Reading substitutions in an antibody designed against a bacterial metal-binding domain protein

The starting design is an antibody Fv, a pair of heavy-chain and light-chain variable domains, modelled against a mycothiol-dependent maleylpyruvate isomerase metal-binding domain-containing protein from Actinomycetes. Its third heavy-chain loop, CDR-H3, makes most of the contact. Every structure here is a prediction, and every change in binding is computed from such structures rather than measured.

Target sequence: MAHLTELHGTAMGEFDRRVREVKLTDWALPTPCADWDVHDLVNHLTTEQLWVPLLLGGARVEEVGDRLDGDNLGEEPITTWEVASREARTAWLAPSSLESTVHLSFGDAPAELYLWQMTFDLTVHAWDLARALGTDERLDPDLVKEVHAWLSDQDLGPGPMFGAPVEVGPDASPQDRLIARTGRTP

Starting design: VH: QVQLQESGPGLVKPSETLSLTCTVSGGSIKDHYWNWIRQPPGKGLEWIGYVFGSTIKNYNPSLKSRVSVSVDTSKNQFSLNLGSVTAADTAVYYCARNLSKATPEGKGGLLLPAVYWGQGTLVTVSS VL: QSALTQPASVSGSPGQSITISCTGTSSDIGGNNYVSWYQQHPGKAPKLMIYDVSYRPSGVSNRFSGSKSGNTASLTISGLQAEDEADYYCSSYTDNGNAVFGGGTKLTVL

The predicted pose of the binder on its target:
């Protein structure tokens, strides 16, 4: 429990520092997510943060409806990300948050699973954003190790966000192995 | 790769409780949805229920009054109890794990279909 | 009975394409529901062929494809082969989180 919330904090930091590097001319750059430019990628994770306090607070998806559909970044995208991420982090750090159940469209899920999914999404998309911007792609080594270990018990097949695992050489770094596992070329 | 194996009595008398155990190997029982699904001879598939951990459970409304599912993390097993059985409960019983989803995807549509199935075990209800 | 309607049987010749339909309602197929398809050979457990309407798990041939329009999901098998002869089930989760199956379709390869 405490370890997962620390990993989440590390993953949030990895994505946050790349968001702060986005320049006014970068928002339309393509990303490794085939259908997403930088704006789409940052909007995706900002929207995911906006869901967190609602779901941890006991809201049901149908009660929220379509309020979070579409563009949530608006005129000040980096500021919007910062506020959303801070409020989501605060909700995760609240006492007993990981013991709760979140109410999803198609059934309940433990908050701990939701936090693992969020941590993985932040980690991989931090790399996507760095690749799109041409900035430092290095992720925290302990985060990489723990996320990869968790992912080994998950199914990751071809889909909109992930392709078939990419081959890597015998000397590939732990990070390259994680990135290749998701169908991305390191 | 995860593997599932059903075990339990193949013959159960009417009005008694049908009890089955699914043993999971090659993966952890944690953080997944685990199902019981049955198939009467010559008929289609019928979902019985699923469990996630010790507290998140959902059952087929037509069976809910007679069914319970439980998890034993120390043995990496989950179990089915179906009470007050009749001949209509004769079926091949499968345990299965849902496909997992690694990302949150906003509204959290996380219930993906069963992907890893046991081989099935026939349970006959007969006096 | 099953909440989802499938034809009882379909048939085709080797090399042909066939489509199996699965019809439900806005609460199990037509909305944002995830639709899946299973193949079951006699005496065997079902095998997941398609999930989330159109995605294939690793190891499933690209001859299998899925789609959805309105309240009807479809499984298409192209280039039919003898080993495709099996029972096929569609499945979905309803808005209440209940899993439902179609009644099954027997595919015969002539």
């Amino acid at each position: 429990m405490a370890h997962l919330t620390e990993l989440h904090g590390t993953a949030m930091g990895e994505f946050d520092r790349r968001v702060r590097e986005v320049k006014l001319t970068d928002w339309a750059l393509p990303t490794p997510c085939a259908d997403w430019d930088v704006h789409d990628l940052v909007n995706h994770l900002t929207t995911e943060q906006l869901w967190v306090p609602l779901l941890l607070g006991g809201a049901r998806v149908e009660e929220v409806g379509d309020r979070l559909d579409g563009d949530n970044l608006g005129e000040e995208p980096i500021t919007t990300w910062e506020v959303a991420s801070r409020e989501a982090r605060t909700a995760w750090l609240a006492p007993s948050s990981l013991e709760s159940t979140v109410h999803l469209s198609f059934g309940d899920a433990p908050a701990e699973l939701y936090l693992w999914q969020m941590t993985f999404d932040l980690t991989v998309h931090a790399w996507d954003l760095a690749r799109a911007l041409g900035t430092d792609e290095r992720l925290d080594p302990d985060l990489v190790k723990e996320v990869h270990a968790w992912l080994s018990d998950q199914d990751l097949g071809p889909g909109p966000m992930f392709g078939a695992p990419v081959e890597v050489g015998p000397d590939a770094s732990p990070q390259d192995r994680l990135i290749a596992r998701t169908g991305r070329t390191p | 790769q995860v593997q599932l194996q059903e075990s339990g009595p193949g013959l159960v008398k009417p009005s008694e409780t049908l009890s089955l155990t699914c043993t999971v190997s090659g993966g952890s029982i944690k953080d997944h949805y685990w199902n019981w699904i049955r198939q009467p001879p010559g008929k289609g598939l019928e979902w019985i229920g699923y469990v996630f951990g010790s507290t998140i459970k959902n059952y087929n409304p037509s069976l809910k009054s007679r069914v319970s599912v439980s998890v034993d993390t120390s043995k990496n097993q989950f179990s089915l109890n179906l009470g007050s059985v009749t001949a209509a409960d004769t079926a091949v019983y499968y345990c299965a794990r849902n496909l997992s989803k690694a990302t949150p995807e906003g509204k959290g549509g996380l219930l993906l279909p069963a992907v890893y199935w046991g081989q099935g075990t026939l349970v006959t209800v007969s006096s | 009975q099953s909440a989802l309607t499938q034809p009882a049987s379909v048939s085709g010749s080797p090399g042909q394409s066939i489509t199996i339909s699965c019809t439900g309602t806005s609460s199990d197929i037509g909305g944002n529901n995830y639709v899946s398809w299973y193949q079951q050979h006699p005496g065997k457990a079902p095998k997941l062929m398609i999930y989330d309407v159109s995605y294939r798990p690793s190891g499933v041939s690209n001859r299998f494809s899925g789609s959805k329009s309105g309240n009807t999901a479809s499984l298409t098998i192209s280039g039919l082969q003898a080993e495709d002869e099996a029972d096929y089930y569609c499945s979905s989760y309803t808005d209440n989180g209940n899993a439902v199956f179609g009644g099954g379709t027997k595919l015969t390869v002539l």

Residues are numbered sequentially along each chain, not by an antibody convention. CDR-H3 lies against target helices bearing Trp51, Gln117 and Phe120, and meets target loops around Phe106 and Asp155. The other heavy-chain loops sit near target Pro110 and Asp153, while the light chain reaches Phe106 and Pro158. Each variant is compared with the baseline, meaning the best design so far.

Problem: Light-chain Asn33, in CDR-L1, has no lasting contact with the target. What does the hydrophobic substitution p.Asn33Leu do?

Solution: Predicted binding is essentially unchanged, and the baseline stays. Leucine finds no steady partner either, which probably explains the indifference. Light-chain contacts with target Pro158 and Gly159 drop away at no evident cost.

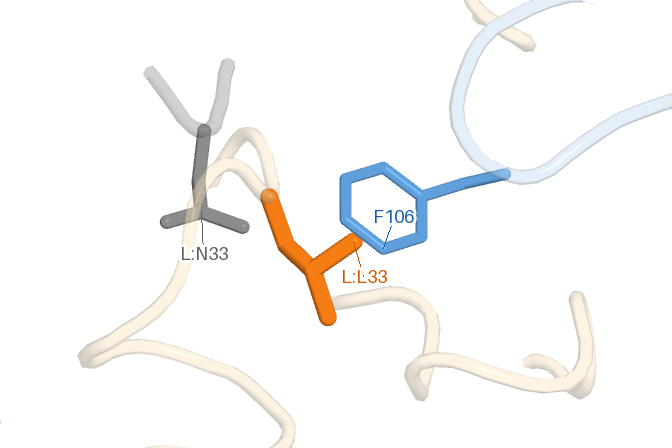
Light-chain p.Asn33Leu near target Phe106, with the old side chain gray, the new one orange and the target blue. Throughout, dashed lines are the polar contacts of just the one model drawn; the text follows the consensus of the predictions, so the two can differ.

Problem: Heavy-chain Lys107, in CDR-H3, lies against target Trp51 and Val61 and forms a salt bridge with Asp69. How does p.Lys107Val fare?

Solution: This variant is expected to be a far weaker binder and is dropped. It has no reliable modelled placement, but valine presumably lacks both the reach to cover the hydrophobic patch and the charge to pair with the aspartate.

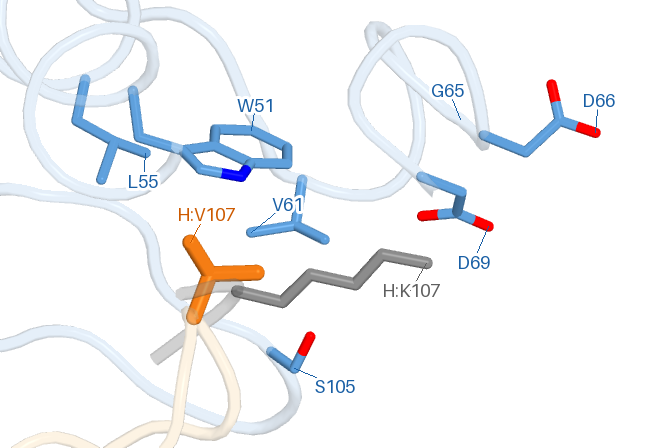
Heavy-chain p.Lys107Val with target Trp51, Val61, Asp66 and Asp69.

Problem: Heavy-chain Glu105, also in CDR-H3, only grazes target Glu48. What follows from exchanging its acid for a ring with p.Glu105Phe?

Solution: Binding is expected to stay about the same, so glutamate remains. Phenylalanine merely brushes target Glu48 and Leu104. Heavy-chain Lys107 gains a backbone hydrogen bond to target Ser105, while heavy-chain Ser100 loses packing against target Gln154. The side chain seems too loosely engaged to matter much.

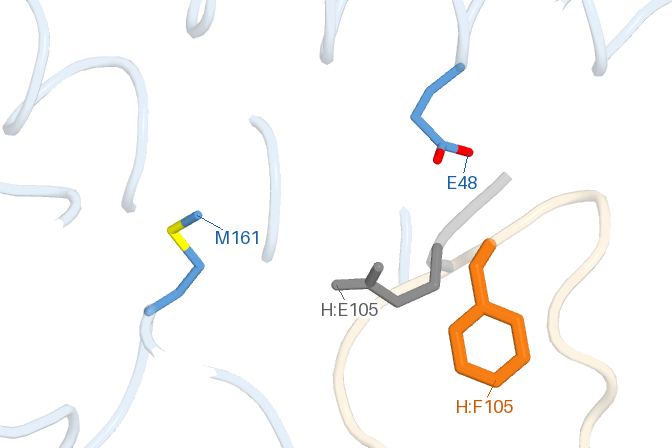
Heavy-chain p.Glu105Phe with target Glu48 and Met161.

Problem: Heavy-chain Ile56, in CDR-H2, rests on target Asp108, Ala109 and Pro110. What happens with the larger side chain of p.Ile56Trp?

Solution: A much weaker binder is expected, and isoleucine stays. No dependable pose emerges. One plausible reading is that this target strand leaves room for a compact side chain but not for a broad indole.

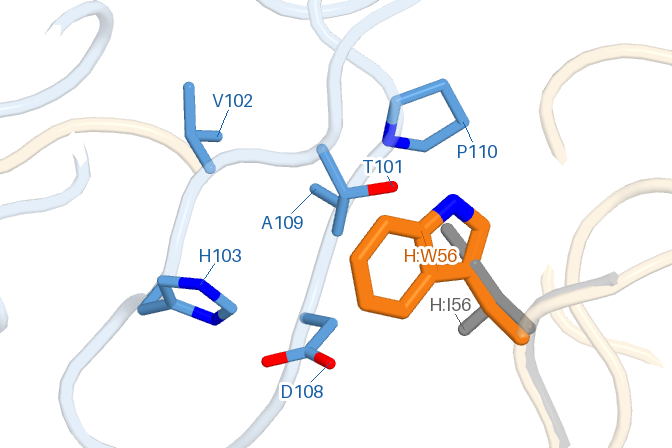
Overlay of heavy-chain p.Ile56Trp with target Thr101, His103, Asp108, Ala109 and Pro110.

Problem: Heavy-chain Ala102, in CDR-H3, tucks against target Phe120 and Trp150. How does p.Ala102Arg compare?

Solution: It is expected to bind far more weakly and is set aside. The variant cannot be placed with confidence, so its contacts are unknown. A long, charged side chain probably fits poorly where a methyl group sits against aromatic rings.

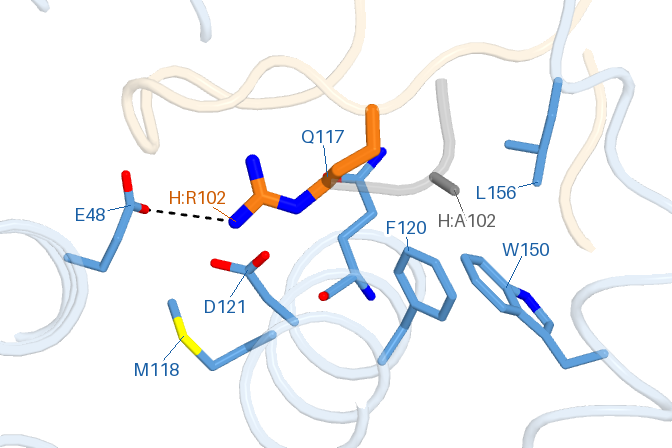
Heavy-chain p.Ala102Arg with target Phe120, Asp121, Trp150 and Leu156.

Problem: Heavy-chain Gly106, in CDR-H3, hydrogen-bonds through its backbone to target Glu48. What is the effect of p.Gly106Pro?

Solution: The variant is expected to be a stronger binder and becomes the baseline. Proline gives up the Glu48 bond but settles against target Trp51 and Leu55, and both it and heavy-chain Lys107 make backbone hydrogen bonds to target Ser105. Hydrophobic contact and perhaps a stiffer loop appear to outweigh the losses, which include light-chain contacts with target Phe106 and Pro158.

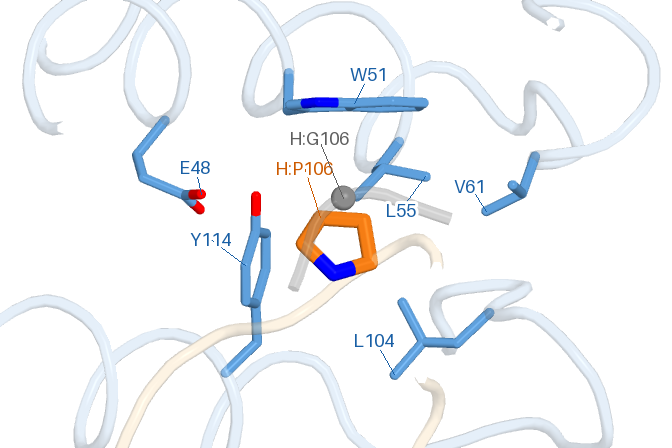
Overlay of heavy-chain p.Gly106Pro with target Glu48, Trp51, Leu55 and Val61.

Problem: In this baseline, heavy-chain Thr103 in CDR-H3 touches target Phe120 and Phe162, and its backbone bonds to Gln117. What does p.Thr103Phe bring?

Solution: Stronger binding is predicted, and the substitution joins the baseline. The ring keeps both aromatic neighbours and extends to target Leu156 and Gly157, suggesting that it fills a hydrophobic recess more completely. Heavy-chain Ala102 adds a backbone bond with target Asp155, and the light chain again meets target Phe106 and Pro158.

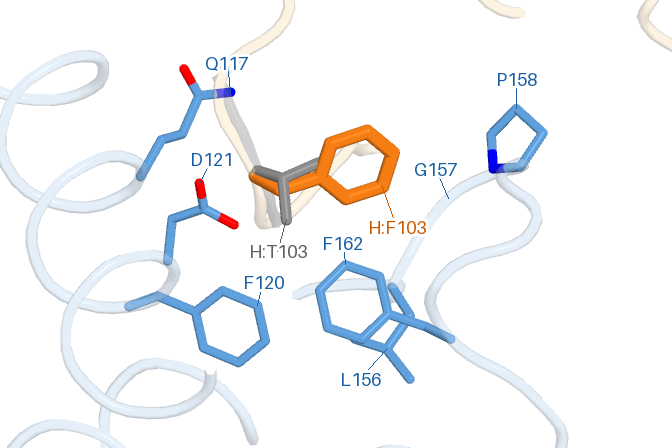
Heavy-chain p.Thr103Phe with target Phe120, Leu156, Gly157 and Phe162.

Problem: Heavy-chain Ser100, in CDR-H3, hydrogen-bonds to target Gln154 and to both the side chain and backbone of Asp155. Where does p.Ser100His lead?

Solution: The result is expected to be a weaker binder, so serine is retained. Histidine keeps a bond to target Gln154 and reaches Leu113, but loses the Asp155 bonds. Extra packing elsewhere apparently cannot replace a polar network suited to a small hydroxyl.

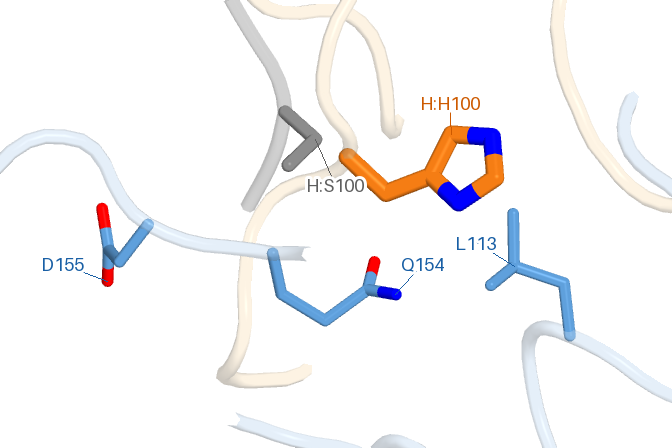
Heavy-chain p.Ser100His with target Leu113, Gln154 and Asp155.

Problem: Heavy-chain Gly108, in CDR-H3, makes only glancing contact with target Ser105. What comes of p.Gly108Lys?

Solution: This variant is expected to bind more strongly and is carried forward. Lysine itself just skims target Ser105 and Phe106, so its own contacts do not explain the gain. The effect may be indirect: heavy-chain Leu110 now meets target Leu113 and Gln117, and light-chain Asn33 meets target Phe106, although heavy-chain Ile56 leaves target Asp108.

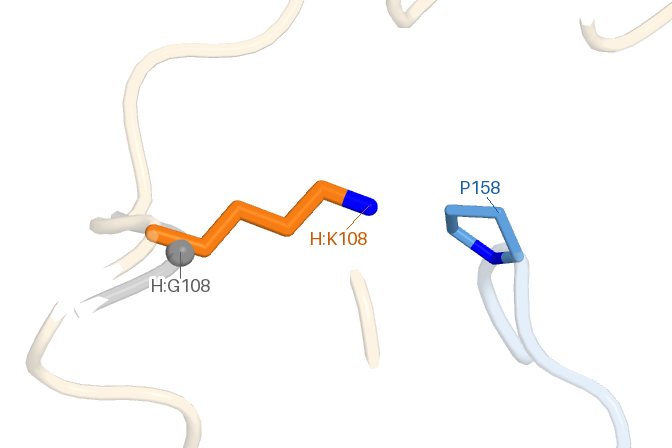
Heavy-chain p.Gly108Lys with target Pro158.

Problem: Heavy-chain Leu111, in CDR-H3, leans on target Phe106. How does an aromatic partner, introduced by p.Leu111Trp, perform?

Solution: A weaker binder is expected, leaving the baseline as it is. Tryptophan hardly engages target Phe106, and light-chain Gly97 loses its backbone bond to that residue. Heavy-chain Leu110 also parts from target Leu113, so the added bulk may unsettle its surroundings.

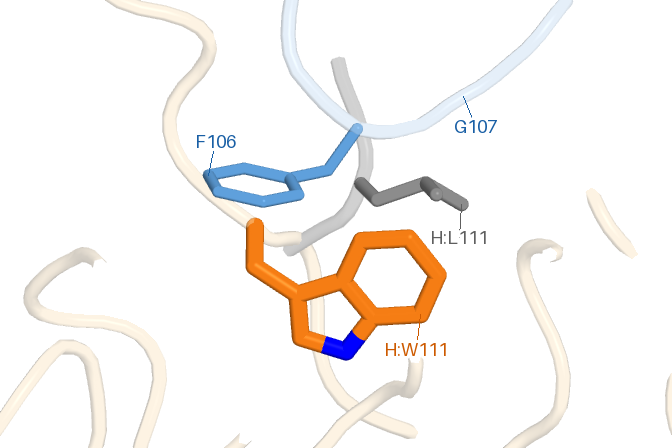
Heavy-chain p.Leu111Trp with target Phe106 and Gly107.

Problem: Heavy-chain His32, in CDR-H1, sits against target Asp153 and hydrogen-bonds to its side chain and backbone. What does changing the ring with p.His32Tyr do?

Solution: Predicted binding falls sharply, and histidine is kept. Without a trustworthy pose the reason is uncertain, but the longer tyrosine probably cannot reproduce the bonding geometry of histidine's ring nitrogens.

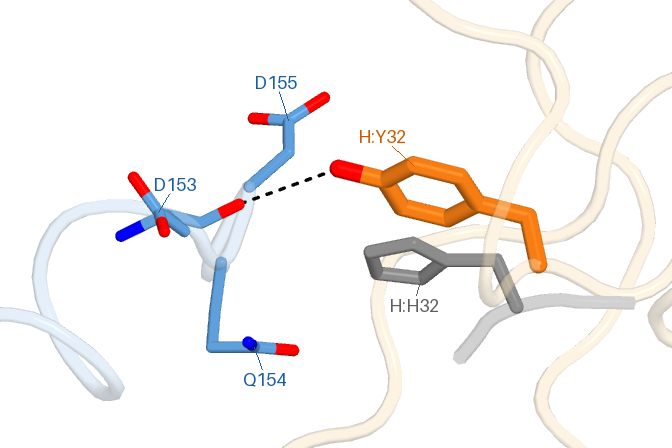
Heavy-chain p.His32Tyr with target Asp153, Gln154 and Asp155.

Problem: Heavy-chain Phe103 now contacts target Phe120, Gly157 and Phe162, with a backbone bond to Gln117. With heavy-chain Lys108 present, what does the reversal p.Phe103Thr do?

Solution: The variant is expected to be a far weaker binder, so phenylalanine stays. Threonine holds only target Gln117, the antibody shifts, and heavy-chain Ser100 loses side-chain bonds to target Gln154 and Asp155 while gaining a backbone one. Together with the earlier exchange, this suggests that the ring helps seat the loop. The loss exceeds the earlier gain, a hint that a substitution's effect depends on the surrounding sequence.

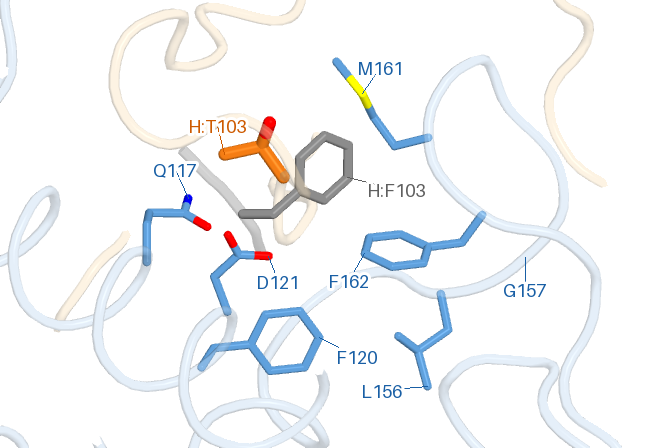
Heavy-chain p.Phe103Thr with target Gln117, Phe120, Gly157 and Phe162.

Problem: Heavy-chain Pro104, in CDR-H3, is surrounded by target Glu48, Tyr114, Gln117, Met118 and Asp121. How does p.Pro104Tyr turn out?

Solution: Much weaker binding is expected, and proline remains. Tyrosine keeps target Tyr114 and Gln117 and finds Leu104, but lets go of Glu48, Met118 and Asp121. Proline's compact ring likely fits between these helices and shapes the loop in a way that tyrosine cannot.

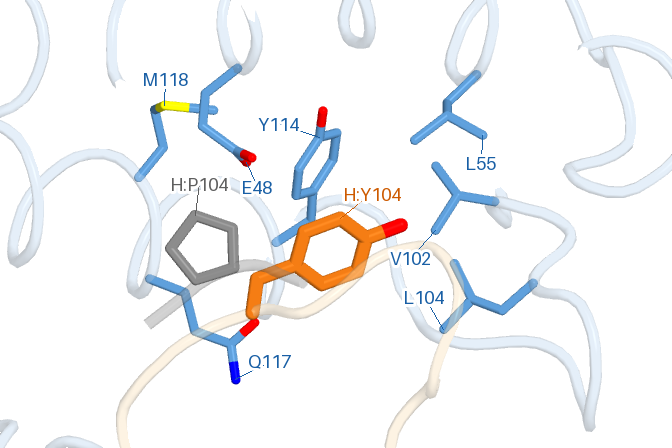
Heavy-chain p.Pro104Tyr with target Glu48, Leu104, Tyr114, Gln117 and Met118.

Problem: Heavy-chain Tyr116, at the base of CDR-H3, hydrogen-bonds to target Asp155. What results from p.Tyr116Leu?

Solution: This variant is expected to be a weaker binder and is not adopted. Leucine has no hydroxyl and makes no persistent target contact. Heavy-chain Ser100 and Ala102 also lose bonds to target Asp155, suggesting that tyrosine supports a shared network.

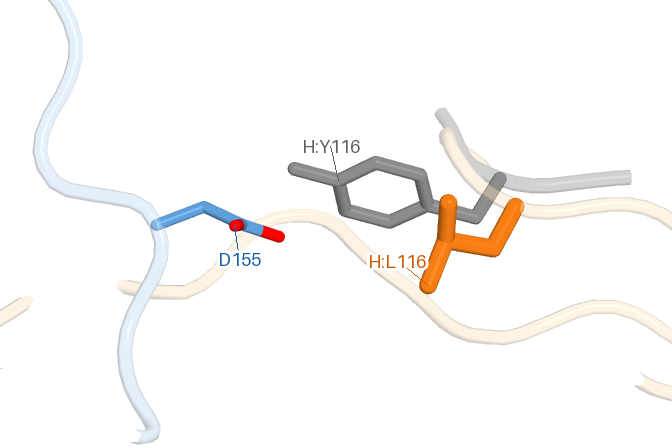
Heavy-chain p.Tyr116Leu with target Asp155.

The best design overall carries heavy-chain p.Thr103Phe/p.Gly106Pro/p.Gly108Lys. It is expected to be a far stronger binder than the starting design, and its interface is predicted with confidence.

Final design: VH: QVQLQESGPGLVKPSETLSLTCTVSGGSIKDHYWNWIRQPPGKGLEWIGYVFGSTIKNYNPSLKSRVSVSVDTSKNQFSLNLGSVTAADTAVYYCARNLSKAFPEPKKGLLLPAVYWGQGTLVTVSS VL: QSALTQPASVSGSPGQSITISCTGTSSDIGGNNYVSWYQQHPGKAPKLMIYDVSYRPSGVSNRFSGSKSGNTASLTISGLQAEDEADYYCSSYTDNGNAVFGGGTKLTVL

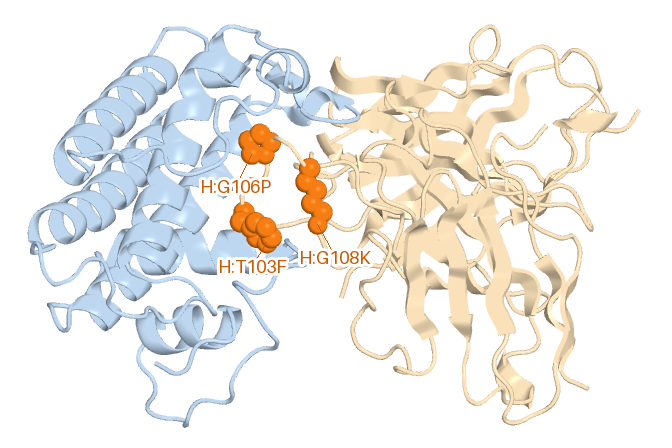
The whole final complex, with the target pale blue, the antibody pale orange and the side chains that differ from the start as orange spheres.

The predictions favor a binder that leads with CDR-H3 and matches side-chain size to each site. On the heavy chain, that means small Ala102 against target Phe120 and Trp150, aromatic Phe103 beside target Phe120 and Phe162, and compact prolines at 104 and 106 against the helices. Heavy-chain Lys107 supplies length and positive charge for target Trp51, Val61 and Asp69. Lysine is also favored over glycine at heavy-chain 108, for less clear reasons.

Along target Asp153 to Asp155, the predictions favor the hydrogen bonds of heavy-chain His32, Ser100 and Tyr116, alongside a salt bridge from the untested Arg97. They argue against extra bulk at heavy-chain 32, 56, 100, 102, 104 and 111, and against removing the ring at 103, the long charged side chain at 107 or the phenol at 116, though each warning rests on a single replacement. The hydrophobic substitutions at light-chain 33 and heavy-chain 105 offer no predicted benefit.